Q: Which surface of the LexA repressor DNA-binding domain-containing protein from Peptoclostridium litorale does this nanobody cover?

Target: MADDVKEYEITSLESQMLEYIRECQQVYCCSPTQREIGCRVDRCVSIVNRHLKKLENAGILKLRGVRRIEVVSASGDRKIRND

Starting nanobody: QVQLQESGGGLVQAGGSLRLSCKASGIIFSEFIMTWYRQAPGKERELVALITTEGNRVTVDSVKGRFTISRDNVQNTVYLEMNNLKPEDTAVYYCNAYLQSARTEYWGQGTQVTVSS

In silico complex, binder last:
């Protein structure tokens, strides 16, 4: 069965959120909270959450809990991670 | 030893087209998310498009319908097709390779794109 390659369009806001998540993972070795993302992009938590869920539905990240936002590299990266 | 080399930039009239390429060496290319960023003078770097290891493509809405990202895992190359270029697309375009499981990130040196009115 051939996989459907999907195309997604994200807003500038969503790209800024993704960039901040990657930066925090590089600098602090952990993800920001949704509130911290909101402060970075000047949006309330409910708006941030809605956009994070859109990115998760697109397969770009996984929301695994507080300070646990995983930027997904491939579908084959399925091993369970412990901190 | 890891190298990302961008090419294909240049000067183009508004409404024109360019195709950027980024050839990678020293990595297992198929395992990396490849991303094009751009940075205009005095502005922060911004994400333009990315392509996952499965080939799913993401573009930012400011370039909707105008830019297309693709990858060739045999040639270890990611592309950005840019059509209907506008002066606001003027920037240095950077290729980025990212593997979150190893928190590994590499950047190219950038290629200048200049769109004249």

A: It covers an extended stretch near the N-terminus, one helix face and a nearby strand. Numbering runs sequentially along each chain. The nanobody's CDR2 pairs backbone to backbone with target K6, Y8 and I10. Its Y37 and Y98 meet the helix around target R22, and its Q100 reaches target V71. All structures and binding effects here are computed, not measured.

Q: With T52N, is the nanobody predicted to bind more strongly or more weakly?

A: More weakly. Binder T52, in CDR2, has no lasting target contact, and the variant has no reliable pose, so contacts cannot explain the loss.

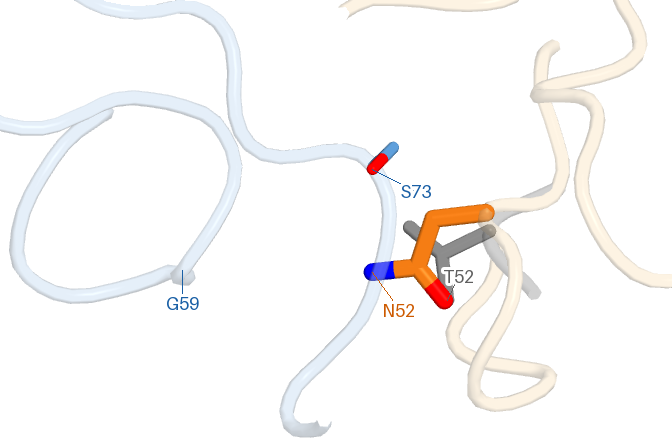
T52N overlaid on the earlier pose near target G59 and S73, with the old side chain gray, the new one orange and target residues blue. Only one of the repeated predictions is pictured each time, with dashes for its possible hydrogen bonds; the discussion ignores those that don't recur across predictions.

Q: Does G55A give better predicted affinity than the running best?

A: No, about equal. Binder G55 grazes target V5 and K6, and alanine grazes only V5. The added methyl seems to find little to grip, and glycine stays.

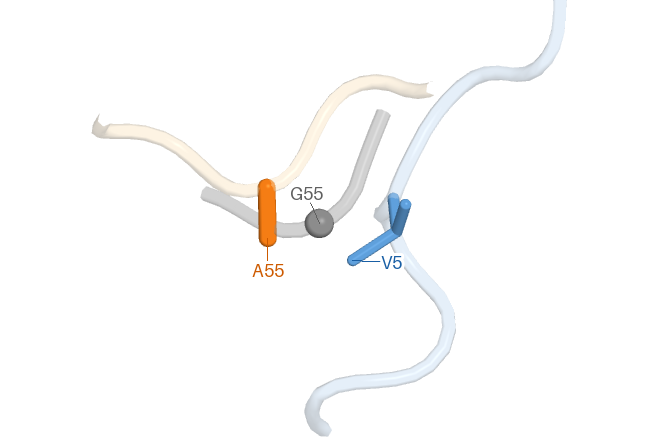
G55A beside target V5.

Q: Are G55T and R103Y together neutral for predicted binding?

A: No, they are beneficial, and both carry forward. In CDR3, Y103 gives up arginine's backbone hydrogen bond to target Q26 but rests against Q25 as well as C29. Binder T55 remains peripheral, while Q100 gains a hydrogen bond to target Q25. A flat ring may suit this uncharged patch, though neither mutation is isolated.

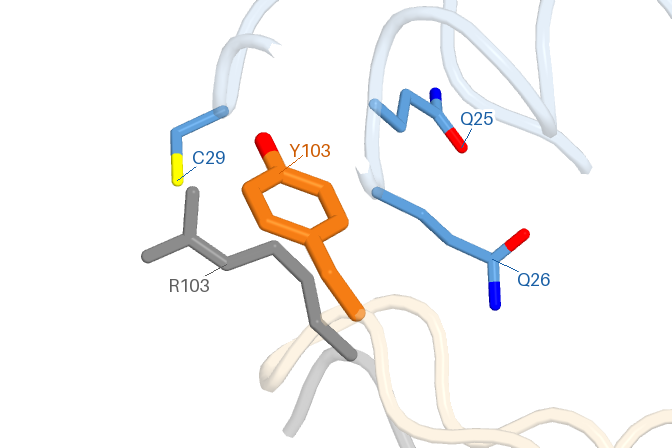
R103Y with target Q25, Q26 and C29.

Q: Do T52S and Y103R reduce predicted affinity?

A: Yes, sharply. Binder T52 only brushes target V72, while Y103 lies against target Q25 and C29. No dependable pose emerges. Losing the ring may hurt, but the starting design also has arginine there, so serine may contribute.

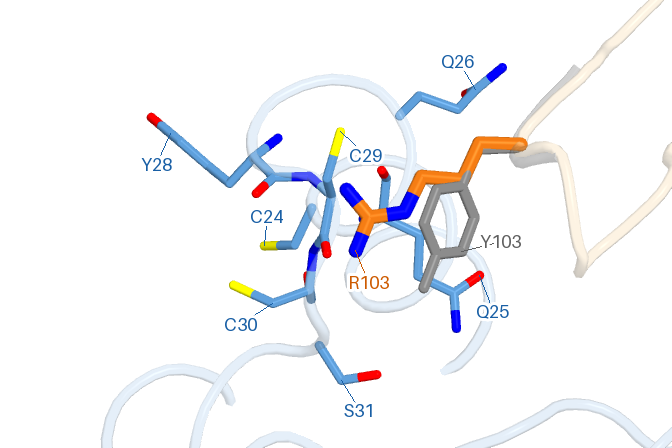
Y103R overlaid on the earlier pose near target Q25, Q26 and C29.

Q: Would T52W with R57N make a stronger or weaker binder in the predictions?

A: Much weaker, with no trustworthy pose. Binder R57 lies along target V5 and E7 and forms a salt bridge with E7. Asparagine is shorter and uncharged, and tryptophan may crowd the space beside target V72. Either could be responsible.

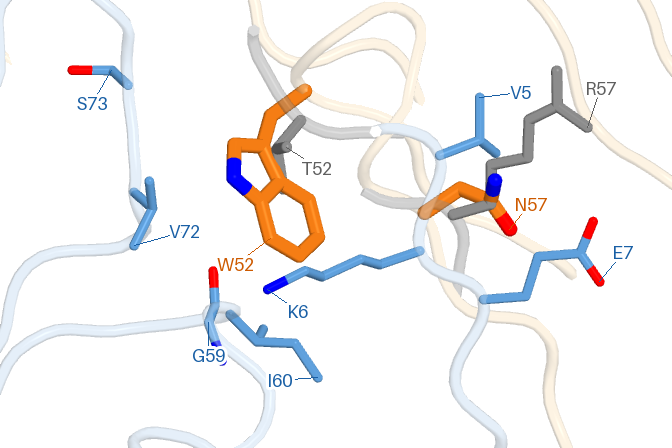
R57N and T52W overlaid on the earlier pose near target V5, E7, V72 and S73.

Q: Do I33L and T53G improve on the running best's predicted affinity?

A: Yes, and both are kept. In CDR1, residue 33 shifts its contact from target V71 to S73. Binder G53 loses threonine's contact with target S73 and its hydrogen bond to the A74 backbone, while binder R45 gains a salt bridge to target E19. Glycine may let CDR2 settle differently, but the contacts do not clearly explain the gain.

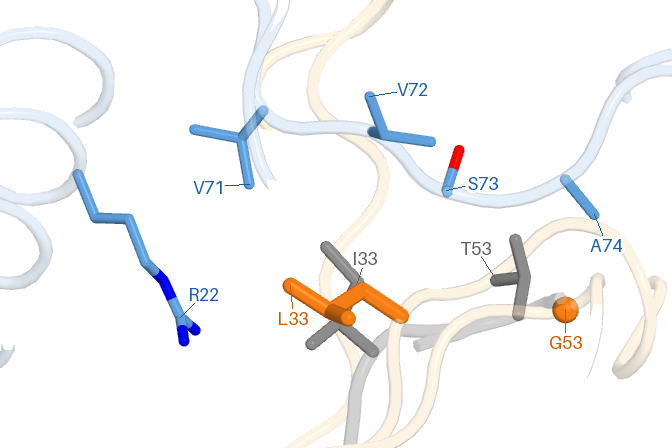
I33L and T53G with target V71, S73 and A74.

Q: Is the pair L50Q and R57Y expected to be neutral?

A: No, it is highly detrimental. Binder Y57 keeps the backbone pairing with target K6 and Y8, but its salt bridge to E7 becomes a hydrogen bond. Binder residue 50 goes from skimming target L18 to skimming R22 and V71. A polar amide may sit poorly near that leucine, although the two effects cannot be separated.

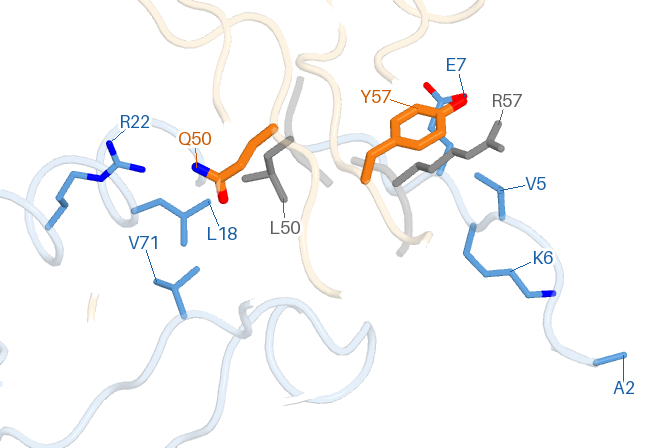
R57Y and L50Q with target V5, E7, L18, R22 and V71.

Q: Do S30Q and R57D lower the computed affinity?

A: Yes, steeply. Binder D57 keeps the backbone bond to target K6 but loses V5, E7 and Y8. Repulsion between aspartate and target E7 is a plausible cause. In CDR1, Q30 remains at the margin, near target A74 and S75.

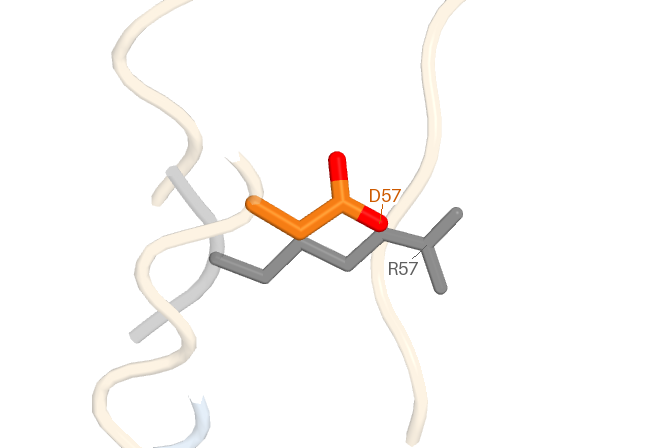
R57D, with the old binder overlaid on the new pose and no target residue close enough to draw.

Q: Would L50N with N56S be predicted stronger or weaker?

A: Far weaker, and the pose is uncertain. In the running best, binder L50 lightly touches target L18, and binder N56 hydrogen-bonds to the target A58 backbone. Serine may be too short for that bond, and asparagine again puts a polar group at position 50.

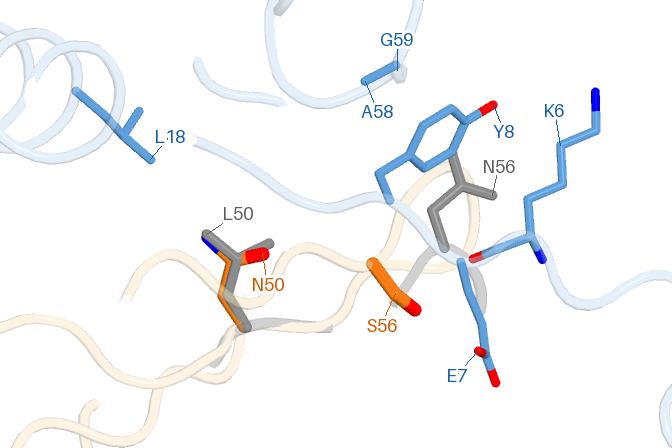
N56S and L50N overlaid on the earlier pose near target L18, A58 and G59.

Q: Do N56Y and V58W give better modelled affinity than the running best?

A: No, much poorer, with no convincing pose. Binder V58 nestles among target Y8, I10 and I60, a hydrophobic spot that tryptophan may overfill. Tyrosine also removes the binder amide that bonds to the target A58 backbone.

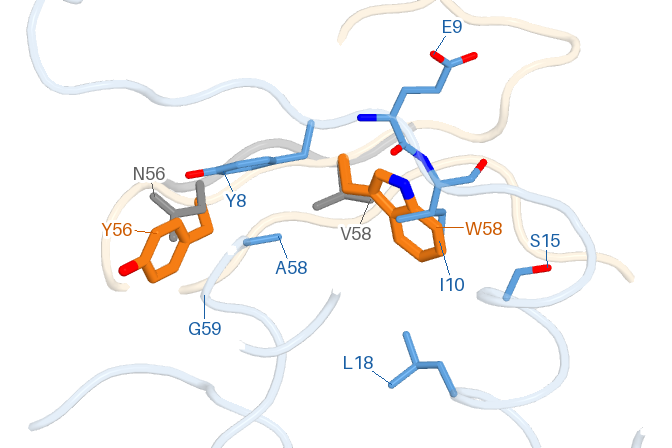
N56Y and V58W overlaid on the earlier pose near target Y8, I10 and A58.

Q: Are R57K and Y98V neutral for predicted binding?

A: No, they are very damaging, and the pose is unreliable. Binder Y98, in CDR3, lies against target R22, Q26 and V71 and hydrogen-bonds to Q25. Valine has neither that reach nor a hydroxyl. Lysine preserves the charge near target E7, so Y98V is the likelier cause, though unproven.

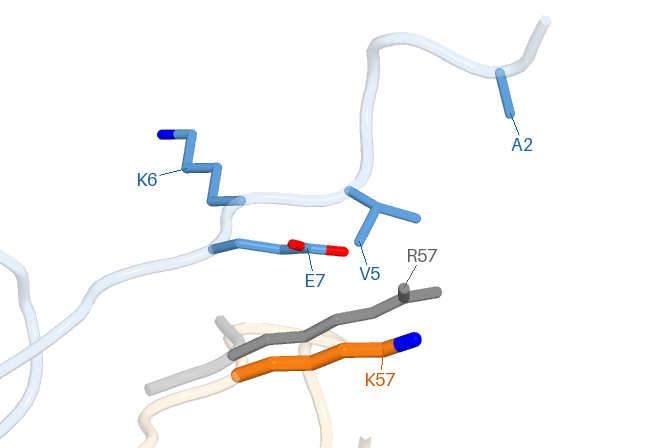
R57K with target V5, K6 and E7.

Q: Do Y98T and T104V reduce predicted affinity?

A: Yes, it falls. Binder T98 only grazes target R22 and S73, and the hydrogen bond to Q25 is gone. Binder V104 loses threonine's contact with target I80 and just brushes Q26. Both give up contact, and a short residue again seems a poor substitute for Y98.

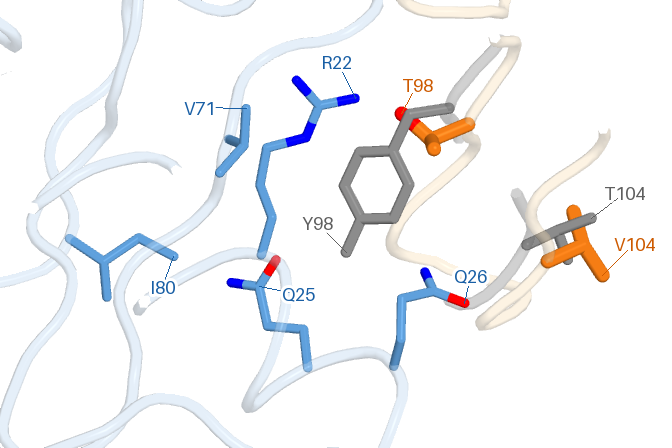
Y98T and T104V with target R22, Q25, Q26 and I80.

Q: On the present running best, would T52N be predicted to strengthen or weaken binding?

A: Strengthen it, so it is carried forward. Where threonine only skims the target, binder N52 hydrogen-bonds to the target G59 backbone and rests against V72 and S73. Binder G53 also gains a backbone bond with target S73. The same mutation hurts the starting design, so context matters. Perhaps the neighboring glycine now lets the amide get into position.

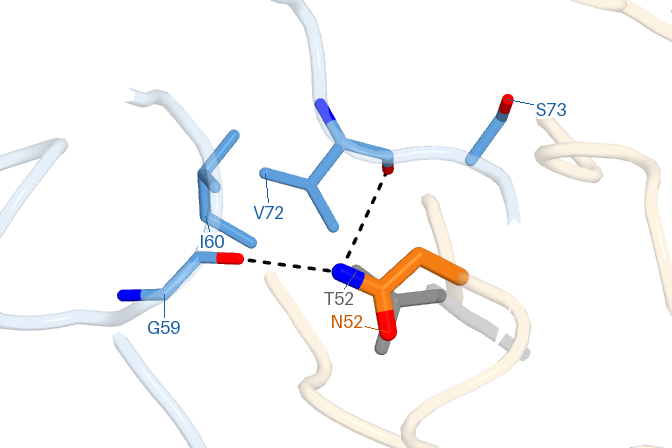
T52N with target G59, V72 and S73.

Q: Does L33Y offer better predicted affinity than the running best?

A: No, poorer. Binder Y33 keeps leucine's contact with target S73 and adds V71, while binder T55 loses contact with target V5. The ring may nudge CDR2 aside, but the contacts give no clear reason.

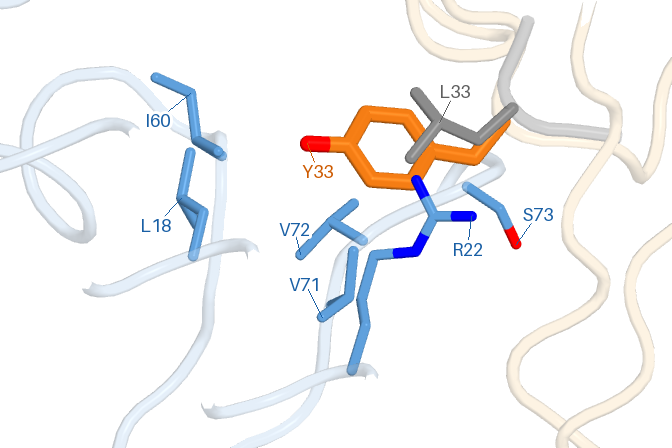
L33Y with target V71, V72 and S73.

Q: Are T55L and T59M together predicted to be neutral?

A: No, they are strongly beneficial, and both are kept. Binder M59 preserves the backbone pairing with target Y8 and I10 and lays its longer side chain against E7. Binder L55 gives up threonine's contact with target V5 and finds no lasting partner. Elsewhere, binder E31 gains a backbone bond with target A74, and binder E54 meets target V72, though other contacts lapse. The loops may be settling better, but neither mutation can take the credit alone.

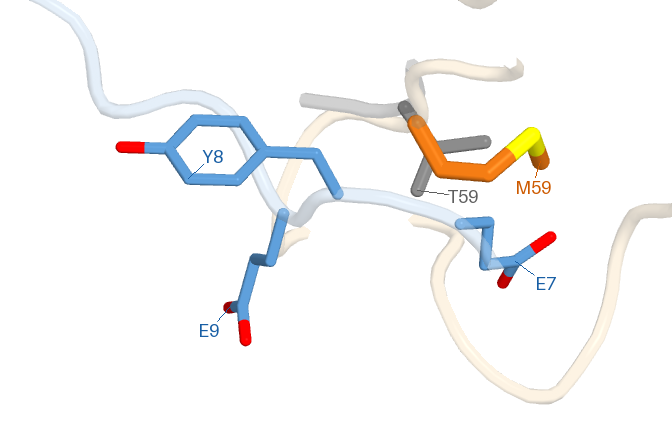
T59M with target E7, Y8 and E9.

Q: Do L50S and Y98R reduce the expected affinity?

A: Yes, greatly. Binder S50 loses leucine's light contact with target L18 and I60. Binder R98 still reaches target R22 and Q25 but loses Q26, and binder Y37 loses its hydrogen bond to target E19. Positive charge beside target R22 may be unfavorable, as may another polar residue at position 50.

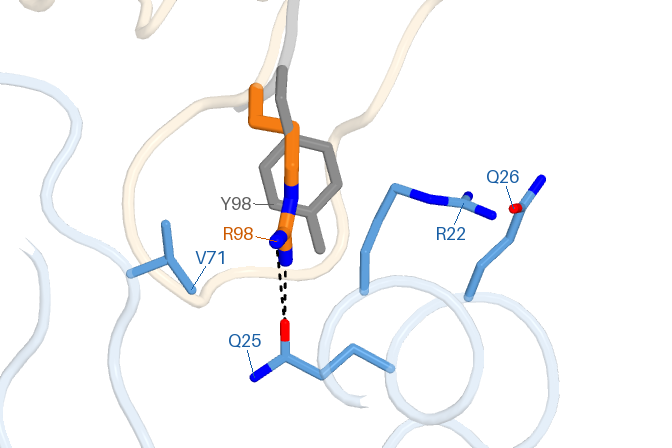
Y98R with target R22, Q25 and Q26.

Q: Would S30R with G53L be modelled as stronger or weaker?

A: Much weaker. Binder R30 stays marginal near target A74. Binder L53 keeps the backbone bond with target S73 and adds contact with A74, but binder E31 loses its hold on A74 and binder N52 leaves target V72. Leucine may be displacing its neighbors, though it is not tested alone.

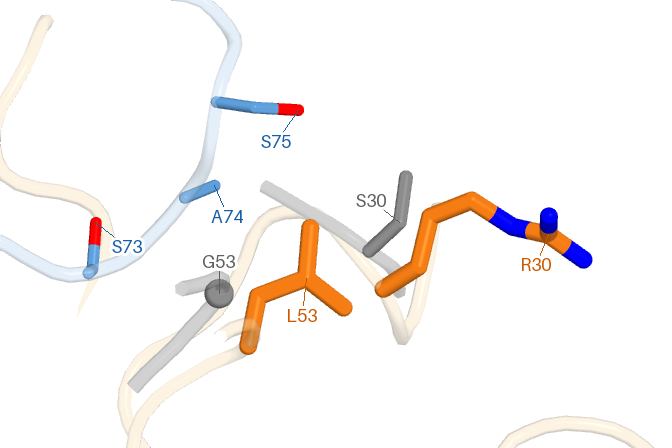
G53L and S30R with target S73, A74 and S75.

Q: Do M59T and Y103F give better predicted affinity than the running best?

A: No, about equal, so neither is adopted. Binder T59 keeps the backbone pairing and hydrogen-bonds to target E7 where methionine leans on it. Binder F103 covers target Q25 and C29 as tyrosine does. Unless the effects cancel, neither methionine nor the tyrosine hydroxyl is essential.

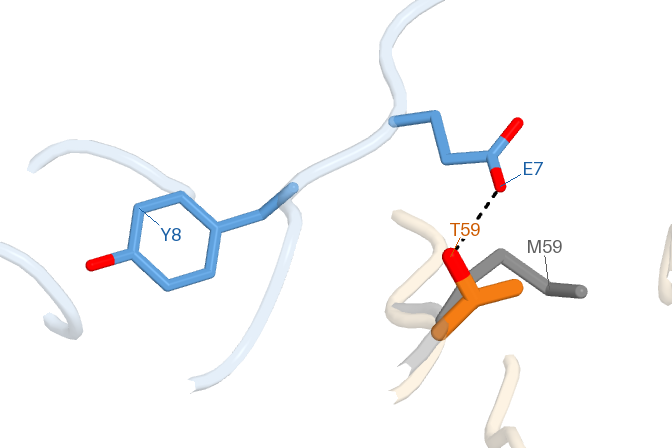
M59T with target E7 and Y8.

Q: Are L50F and R57K neutral in the predictions?

A: Yes, and the running best stays. Binder F50 sits more fully against target L18 and I60 than leucine does. Binder K57 keeps the contact with target E7 and the pairing with Y8, adding K6 but losing V5. Lysine's acceptance here supports blaming Y98V for the earlier loss, although the background differs.

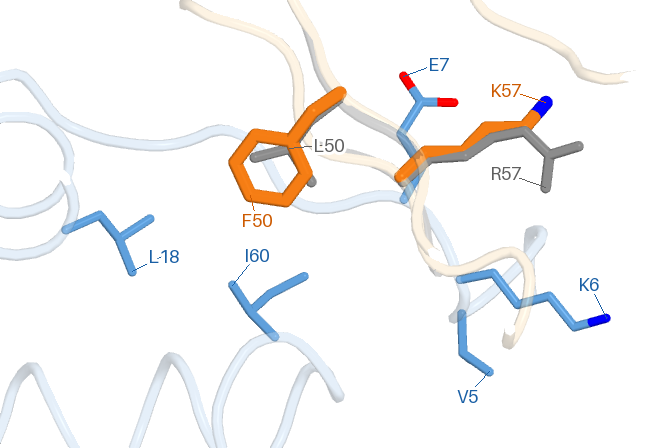
R57K and L50F with target V5, E7, L18 and I60.

Q: Which design comes out best overall?

A: The one carrying I33L, T52N, T53G, G55L, T59M and R103Y. It is predicted to bind far better than the start, with a confidently modelled interface.

Its sequence: QVQLQESGGGLVQAGGSLRLSCKASGIIFSEFLMTWYRQAPGKERELVALINGELNRVMVDSVKGRFTISRDNVQNTVYLEMNNLKPEDTAVYYCNAYLQSAYTEYWGQGTQVTVSS

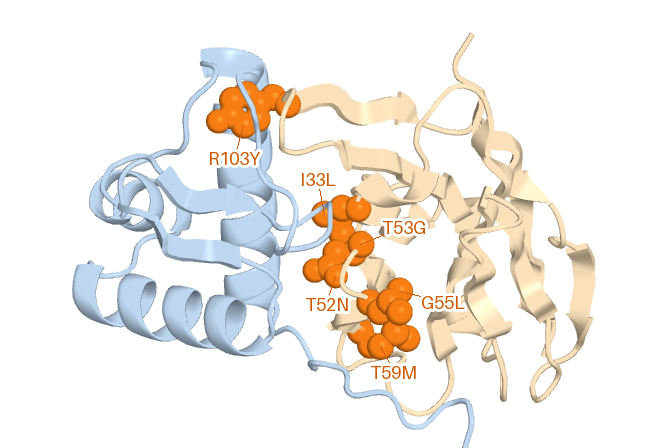
The whole final complex, with the target pale blue, the binder pale orange and side chains that differ from the start as orange spheres.

Q: What does this target want from a binder?

A: The predictions favor CDR2 backbone pairing with target Y8 and I10 through binder positions 57 and 59. Position 57 suits a long, positive side chain near target E7, while 59 appears to accept methionine or threonine. Against target L18, I10 and I60, they favor hydrophobic binder residues: leucine or phenylalanine at 50 and a compact valine at 58. Binder N52 and N56 bond to the target G59 backbone, with N52 helping only in the later background that includes G53. Along the target helix from E19 to C29, the favored binder residues are aromatic: Y37, Y98 and a ring at 103.

The predictions disfavor tyrosine at binder position 33. They also argue against polar residues at 50, a negative charge at 57, bulk at 52, 53 or 58, and short or positive replacements for Y98, although those warnings all come from paired mutations.